# Reshaping a minibinder against a DUF1540 protein

The starting design is a 90-residue minibinder that lays its β-sheet against a bacterial DUF1540 domain-containing protein. All structures and effects described here come from computation, and none has been measured in an experiment.

Target sequence: MACGCGSTNGDGKKICDLVRSKGFEAMPTKVEHTIECTCGKEFKMTQLVQDCPHCGITYAVTPCSSDKKENIASCGENY

Starting design: SKMEILEELLKGLDEIEEEFVENFGANIEGAVSAGDYKVWIEAKDGTISIALQGKDKKGVRWMKADVNSKEDIREIFKRVKEVVVEEVLN

Predicted starting complex, target first:
């Protein structure tokens, strides 16, 4: 996927909004992932919407895309 | 009641099925929830994937199938509805 440097977290925010709007945010991911947060620290992602515990950046993924780490998208801080 | 929950889930699945058939080939998702049950269905890149979370919130039932036609969508939804009936009634 082509990444526009300086792009907003639009795709991640859309995913987060979609998942939350349907009430799925606390559903477990299909696979547990270790996320390398942009803050420089790592955390384990186990739910479809989850904040980095170190910096508060929110990450989101749909249930059926949650088997692959690359589908997890950043939503920005405290989203 | 179980029967009211089941009716709501199946009605939602019927609606999602028609949307998926109408938009065959598009990336699209649908979801329905009733009682403690949550069902998410997603069509992406020639596959349909399903996540079903039931009364036991610890487990999610996952299903995946290739889709090459509108008839494949119908068959997948038939199978999903059968699974939902089993989950709700058992």

At the centre, binder Trp40 on strand 2 nestles among target Leu18, Val19, Lys22, Phe24, Thr62 and Pro63. On either side of it, binder Lys38 and Glu42 make hydrogen bonds to the target. Strand 1 meets target Leu18, Lys22 and Phe24, while strands 3 and 4 and the loop between them cover target Met27, Pro28, Lys30, Pro63 and Cys64.

Each round makes replacements in the binder and is compared with the baseline, the best design up to that point.

## The sheet and its neighbouring loop

Round 1 tries A31G/K44W. Binder Ala31 rests against target Lys22 and Phe24, and binder Lys44 grazes target Ser65. The pair is disfavored by the calculation, and the baseline stays. The variant cannot be placed reliably on the target, so either the lost methyl group or the bulky new indole could be responsible.

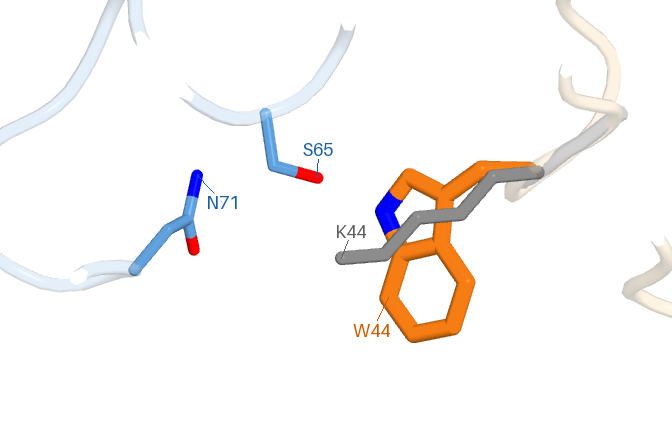
K44W overlaid on the earlier pose near target Ser65 and Asn71, with the old side chain gray, the new one orange and target residues blue. Only one of the repeated predictions is pictured each time, with dashes for its possible hydrogen bonds; the description keeps to bonds found in a majority of the models.

Round 2 combines E29P/E42Q/A51M. Binder Glu29 lies against target Leu18, Glu42 hydrogen-bonds to target Thr62 and contacts Cys64, and Ala51 brushes target Met27, Pro63 and Cys64. The set is predicted to be strongly deleterious and is dropped. No dependable complex emerges. Proline lacks the backbone NH used in strand pairing and may distort the sheet, though the other replacements could also contribute.

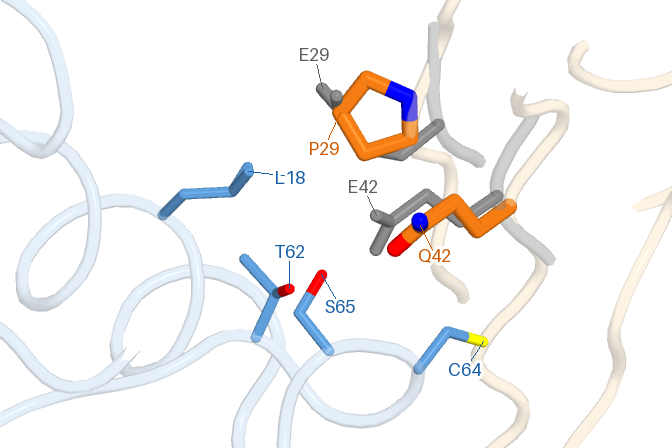
E42Q and E29P with target Leu18, Thr62, Cys64 and Ser65.

Round 3 makes K38R/V39A. Binder Lys38 hydrogen-bonds to the backbone of target Gly23 and leans on Phe24, which binder Val39 only skims. The result is predicted to be neutral, so the baseline is unchanged. Arg38 keeps both interactions and also reaches target Met27, while Ala39 remains marginal. Arginine probably substitutes because it too is a long, positively charged hydrogen-bond donor.

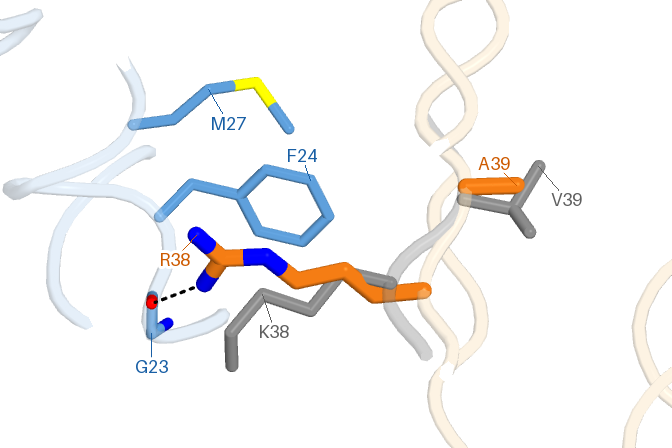
K38R and V39A with target Gly23, Phe24 and Met27.

Round 4 introduces E22L/S49G. Binder Glu22, in helix 1, has no lasting target contact, while Ser49 on strand 3 sits against target Cys64. The calculation favors the pair, which becomes the baseline. Leu22 stays off the interface, Gly49 only grazes target Cys64, and binder Glu42 gains a hydrogen bond to that cysteine's backbone. Removing the serine side chain may make room for this bond, but neither replacement is tested alone.

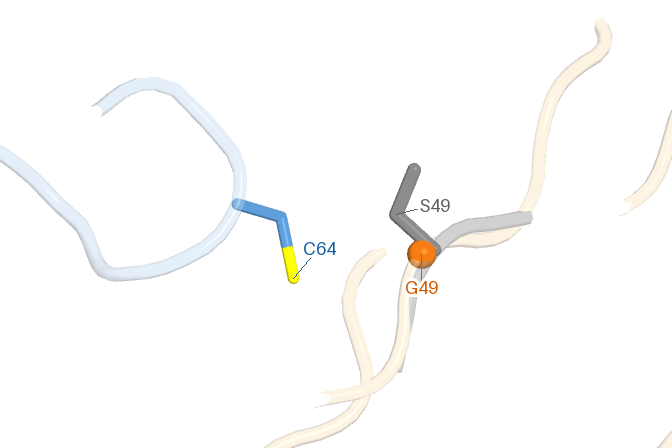
S49G beside target Cys64.

Round 5 reverses a loop charge with K58E, where the lysine makes no consistent target contact. This is expected to enhance affinity and is carried forward. Glu58 lightly touches target Pro28, too little to explain the gain. A better charge balance in this lysine-rich binder loop is one possibility.

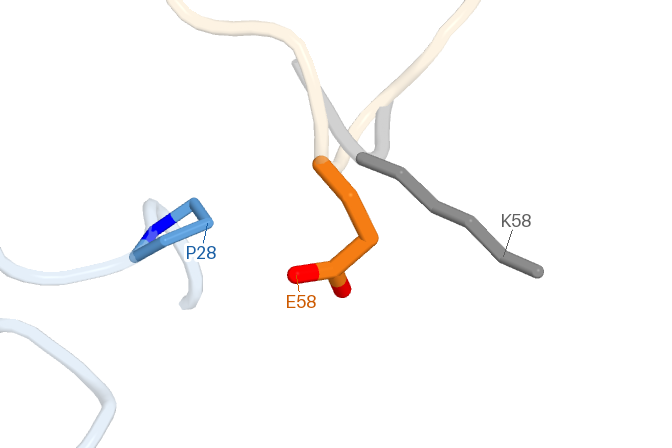
K58E near target Pro28.

## Around target Phe24 and Cys64

Round 6 tests A31G/K44S. Binder Ala31 still rests on target Lys22 and Phe24, and Lys44 skims target Ser65 and Asn71. The pair is strongly disfavored by the calculation and is discarded. Gly31 retains only faint contact, Ser44 has no stable partner, and binder Glu42 loses a hydrogen bond that the baseline makes to target Ser65. Both variants containing Gly31 fare poorly, suggesting that the alanine methyl fills useful space, although both also remove Lys44.

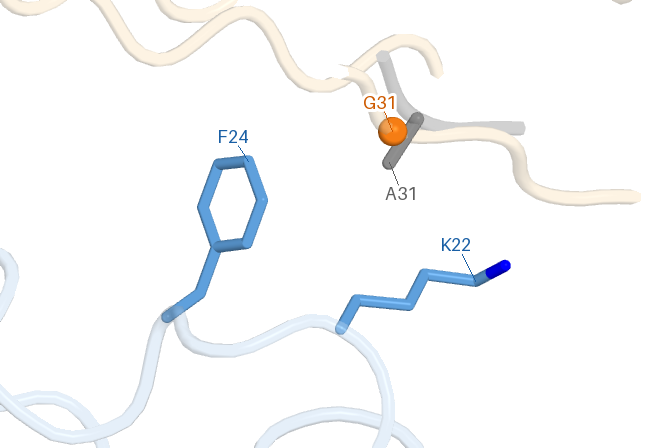
A31G with target Lys22 and Phe24.

Round 7 makes K38I alone, replacing the lysine that bonds to target Gly23 and lies along Phe24. It is expected to reduce affinity sharply, so lysine stays. The variant's position on the target is uncertain. Isoleucine is shorter and has no side-chain donor, so its contrast with arginine suggests that this site needs reach and a polar, probably positive, tip.

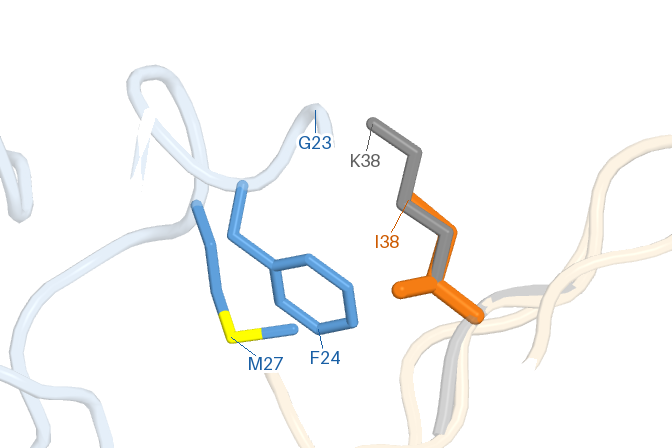
K38I overlaid on the earlier pose, with target Gly23, Phe24 and Met27.

Round 8 pairs V39F/I50V, at strand positions that just reach target Phe24 and Cys64, respectively. The combination is predicted to be deleterious and is not kept. Both light contacts persist and offer no explanation. Because side chains alternate along a strand, these two probably face the binder's core, where a change of size could disturb the fold.

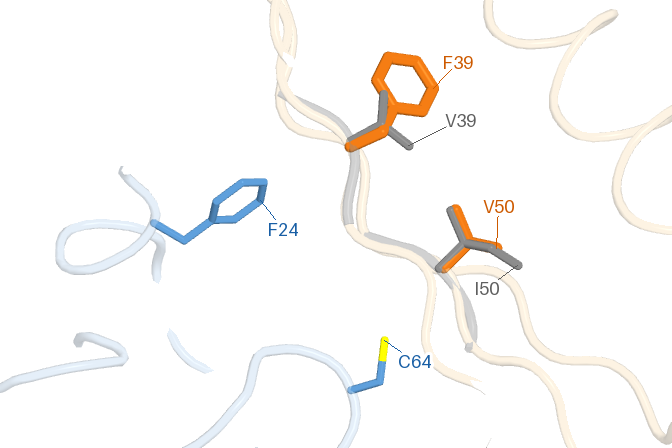
V39F and I50V with target Phe24 and Cys64.

Round 9 tries E42R. In the baseline, binder Glu42 hydrogen-bonds to target Thr62, Ser65 and the backbone of Cys64. The calculation strongly disfavors the replacement, and glutamate is retained. Arg42 still bonds to target Cys64 and Ser65, but no longer to Thr62. Farther away, binder Glu29 leaves target Leu18, and binder Lys38 touches target Gly23 without its hydrogen bond. The longer, oppositely charged side chain seems to shift how the whole sheet sits.

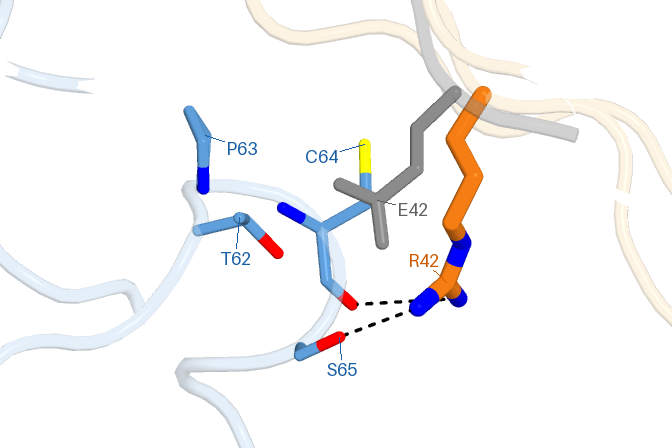
E42R with target Thr62, Pro63, Cys64 and Ser65.

## The rim and the supporting helix

Round 10 brings I28Q/K81R/V83A, one replacement in strand 1 and two in helix 2. None of the original residues has a persistent target contact. The set is predicted to be beneficial and becomes the baseline. The new residues also stay clear of the target, so contacts do not account for the gain. An indirect effect through the fold is possible, but no single replacement can be credited.

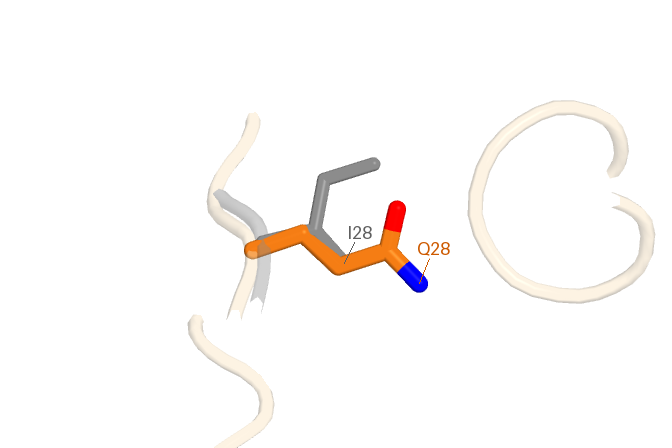
I28Q, with no target residue near enough to draw.

Round 11 makes K57E at a loop lysine that brushes target Pro28. Affinity is expected to fall, and the baseline stands. Glu57 keeps the same faint contact, leaving the cause unclear. The same swap is favored at neighbouring position 58, so simply making this loop more negative is not a general recipe.

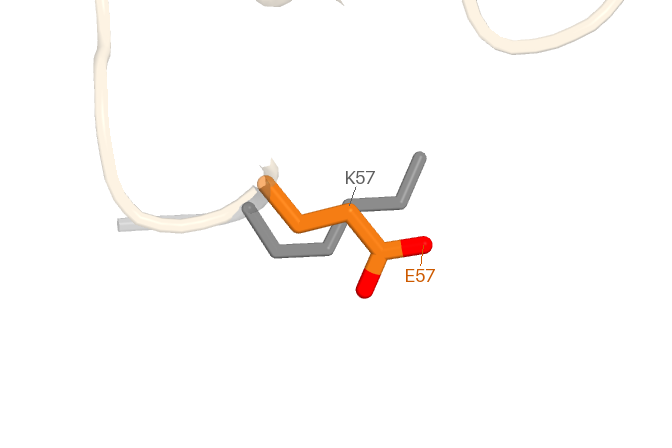
K57E, with no target residue close enough to show.

Round 12 applies E86R/E87A to two helix 2 glutamates that lack steady contact with the target. The pair is disfavored by the calculation and is set aside. Neither new residue engages the target. The binder does become more positive, which might affect its own electrostatics or its approach to the target.

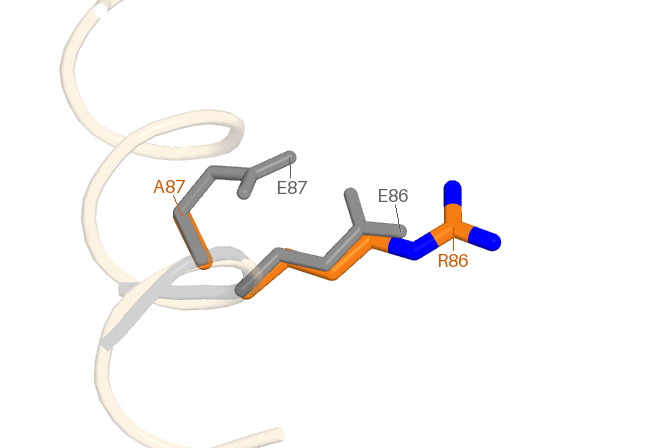
E86R and E87A, with no target residue in drawing range.

## The sheet face, from centre to edge

Round 13 tests W40K. Binder Trp40 spans target Leu18, Val19, Lys22, Phe24, Thr62 and Pro63. The replacement is predicted to be highly deleterious, and tryptophan stays. No trustworthy binding arrangement is found. A narrow, charged lysine probably cannot cover this largely nonpolar patch as the broad indole ring does, and burying its charge would be costly.

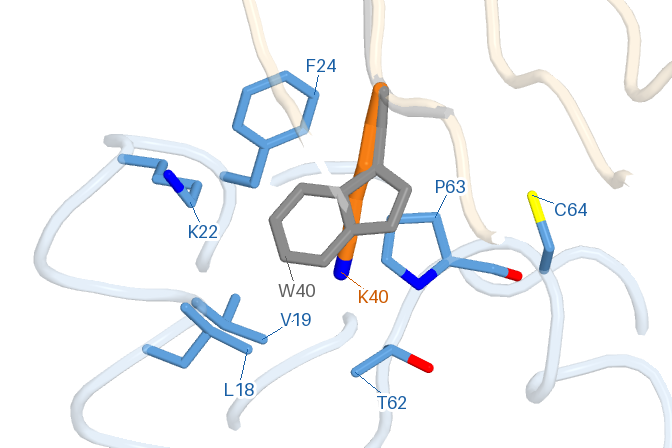
W40K overlaid on the earlier pose, with target Leu18, Val19, Lys22, Phe24, Thr62, Pro63 and Cys64.

Round 14 combines E42M/I50P/W62F. Binder Glu42 bonds to target Thr62, Cys64 and Ser65, Ile50 grazes target Cys64, and binder Trp62 rests on target Lys30 and Pro63. A large reduction in affinity is expected, so the baseline holds. The modelled complex is too uncertain to read. Methionine cannot reproduce the glutamate's hydrogen bonds, proline may disrupt strand 3, and phenylalanine offers less surface, but their shares cannot be separated.

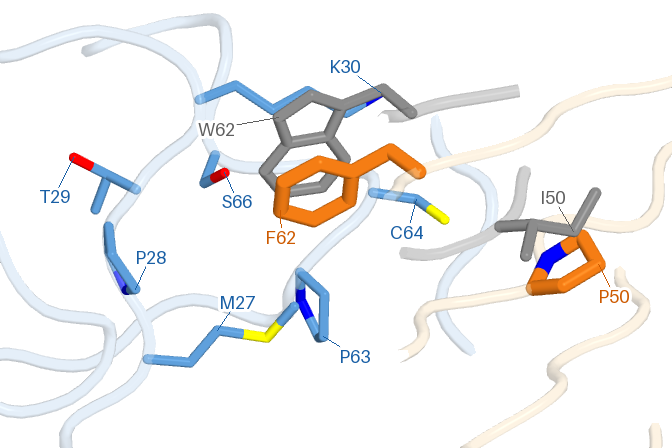
W62F and I50P with target Met27, Pro28, Thr29, Lys30, Pro63, Cys64 and Ser66.

Round 15 makes G49V/A51G/K57L. Binder Gly49 skims target Cys64, Ala51 now sits against target Met27, and Lys57 just reaches target Pro28. The set is heavily disfavored by the calculation and is dropped. The binder has no well-defined placement. Valine may crowd target Cys64, consistent with the earlier gain when glycine replaces serine, while Gly51 would give up a nonpolar contact. Leu57 may also play a part.

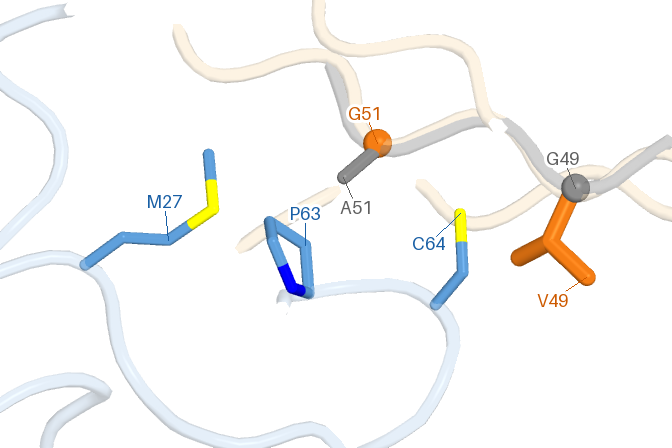
A51G and G49V with target Met27, Pro63 and Cys64.

Round 16 tries A26K/K44R. Binder Ala26 lies in a loop without lasting target contact, and Lys44 brushes target Ser65 and Asn71. The pair is predicted to be deleterious and is not adopted. Lys26 finds no stable target partner, while Arg44 lightly touches target Thr62 and Ser65. These small shifts do not explain the loss.

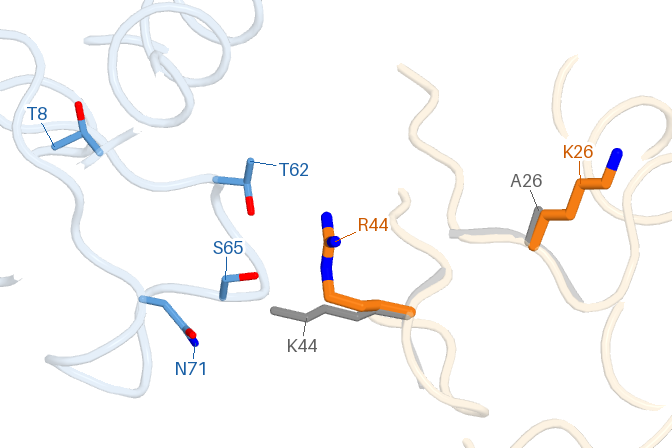
K44R and A26K with target Thr8, Thr62, Ser65 and Asn71.

## The whole interface

The best design is the baseline from round 10, which carries E22L/I28Q/S49G/K58E/K81R/V83A. The calculation strongly favors it over the start, although its central contact residues are unchanged.

Final design: SKMEILEELLKGLDEIEEEFVLNFGANQEGAVSAGDYKVWIEAKDGTIGIALQGKDKEGVRWMKADVNSKEDIREIFKRVREAVVEEVLN

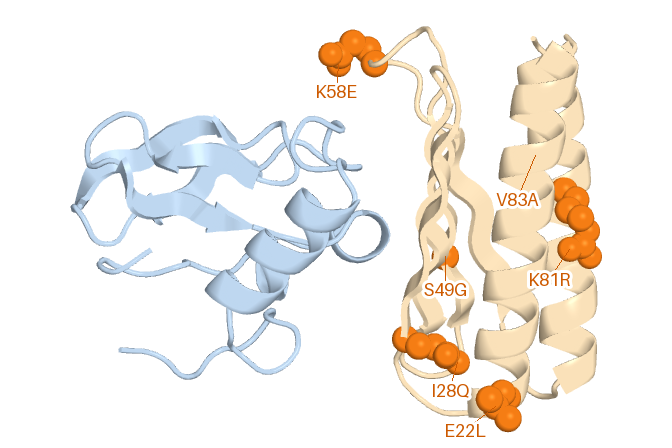
The final complex, with the target pale blue, the binder pale orange and side chains that differ from the start as orange spheres.

The predictions favor a sheet anchored by three binder positions on strand 2. Position 40 suits a broad aromatic side chain, tryptophan, over the patch around target Leu18, Phe24 and Pro63. Position 38 suits a long, positive donor, lysine or apparently arginine, that reaches the backbone of target Gly23. Position 42 suits glutamate, bonding to target Thr62, Ser65 and the Cys64 backbone.

Around these anchors, the favored binder keeps small residues where the surfaces meet closely: Ala31 by target Phe24, Gly49 by target Cys64 and Ala51 by target Met27. Binder Glu29, Gln53, Val60 and Trp62 complete the rim. These preferences are less certain, since they rest on combined replacements or on contacts alone.

The predictions argue against lysine at binder position 40, a branched hydrophobe at 38 and charge reversal at 42. More tentatively, they disfavor proline in the strands, glycine in place of the contacting alanines and added bulk at 49. Positions away from the interface can shift predicted affinity either way, so each needs to be checked in its own setting.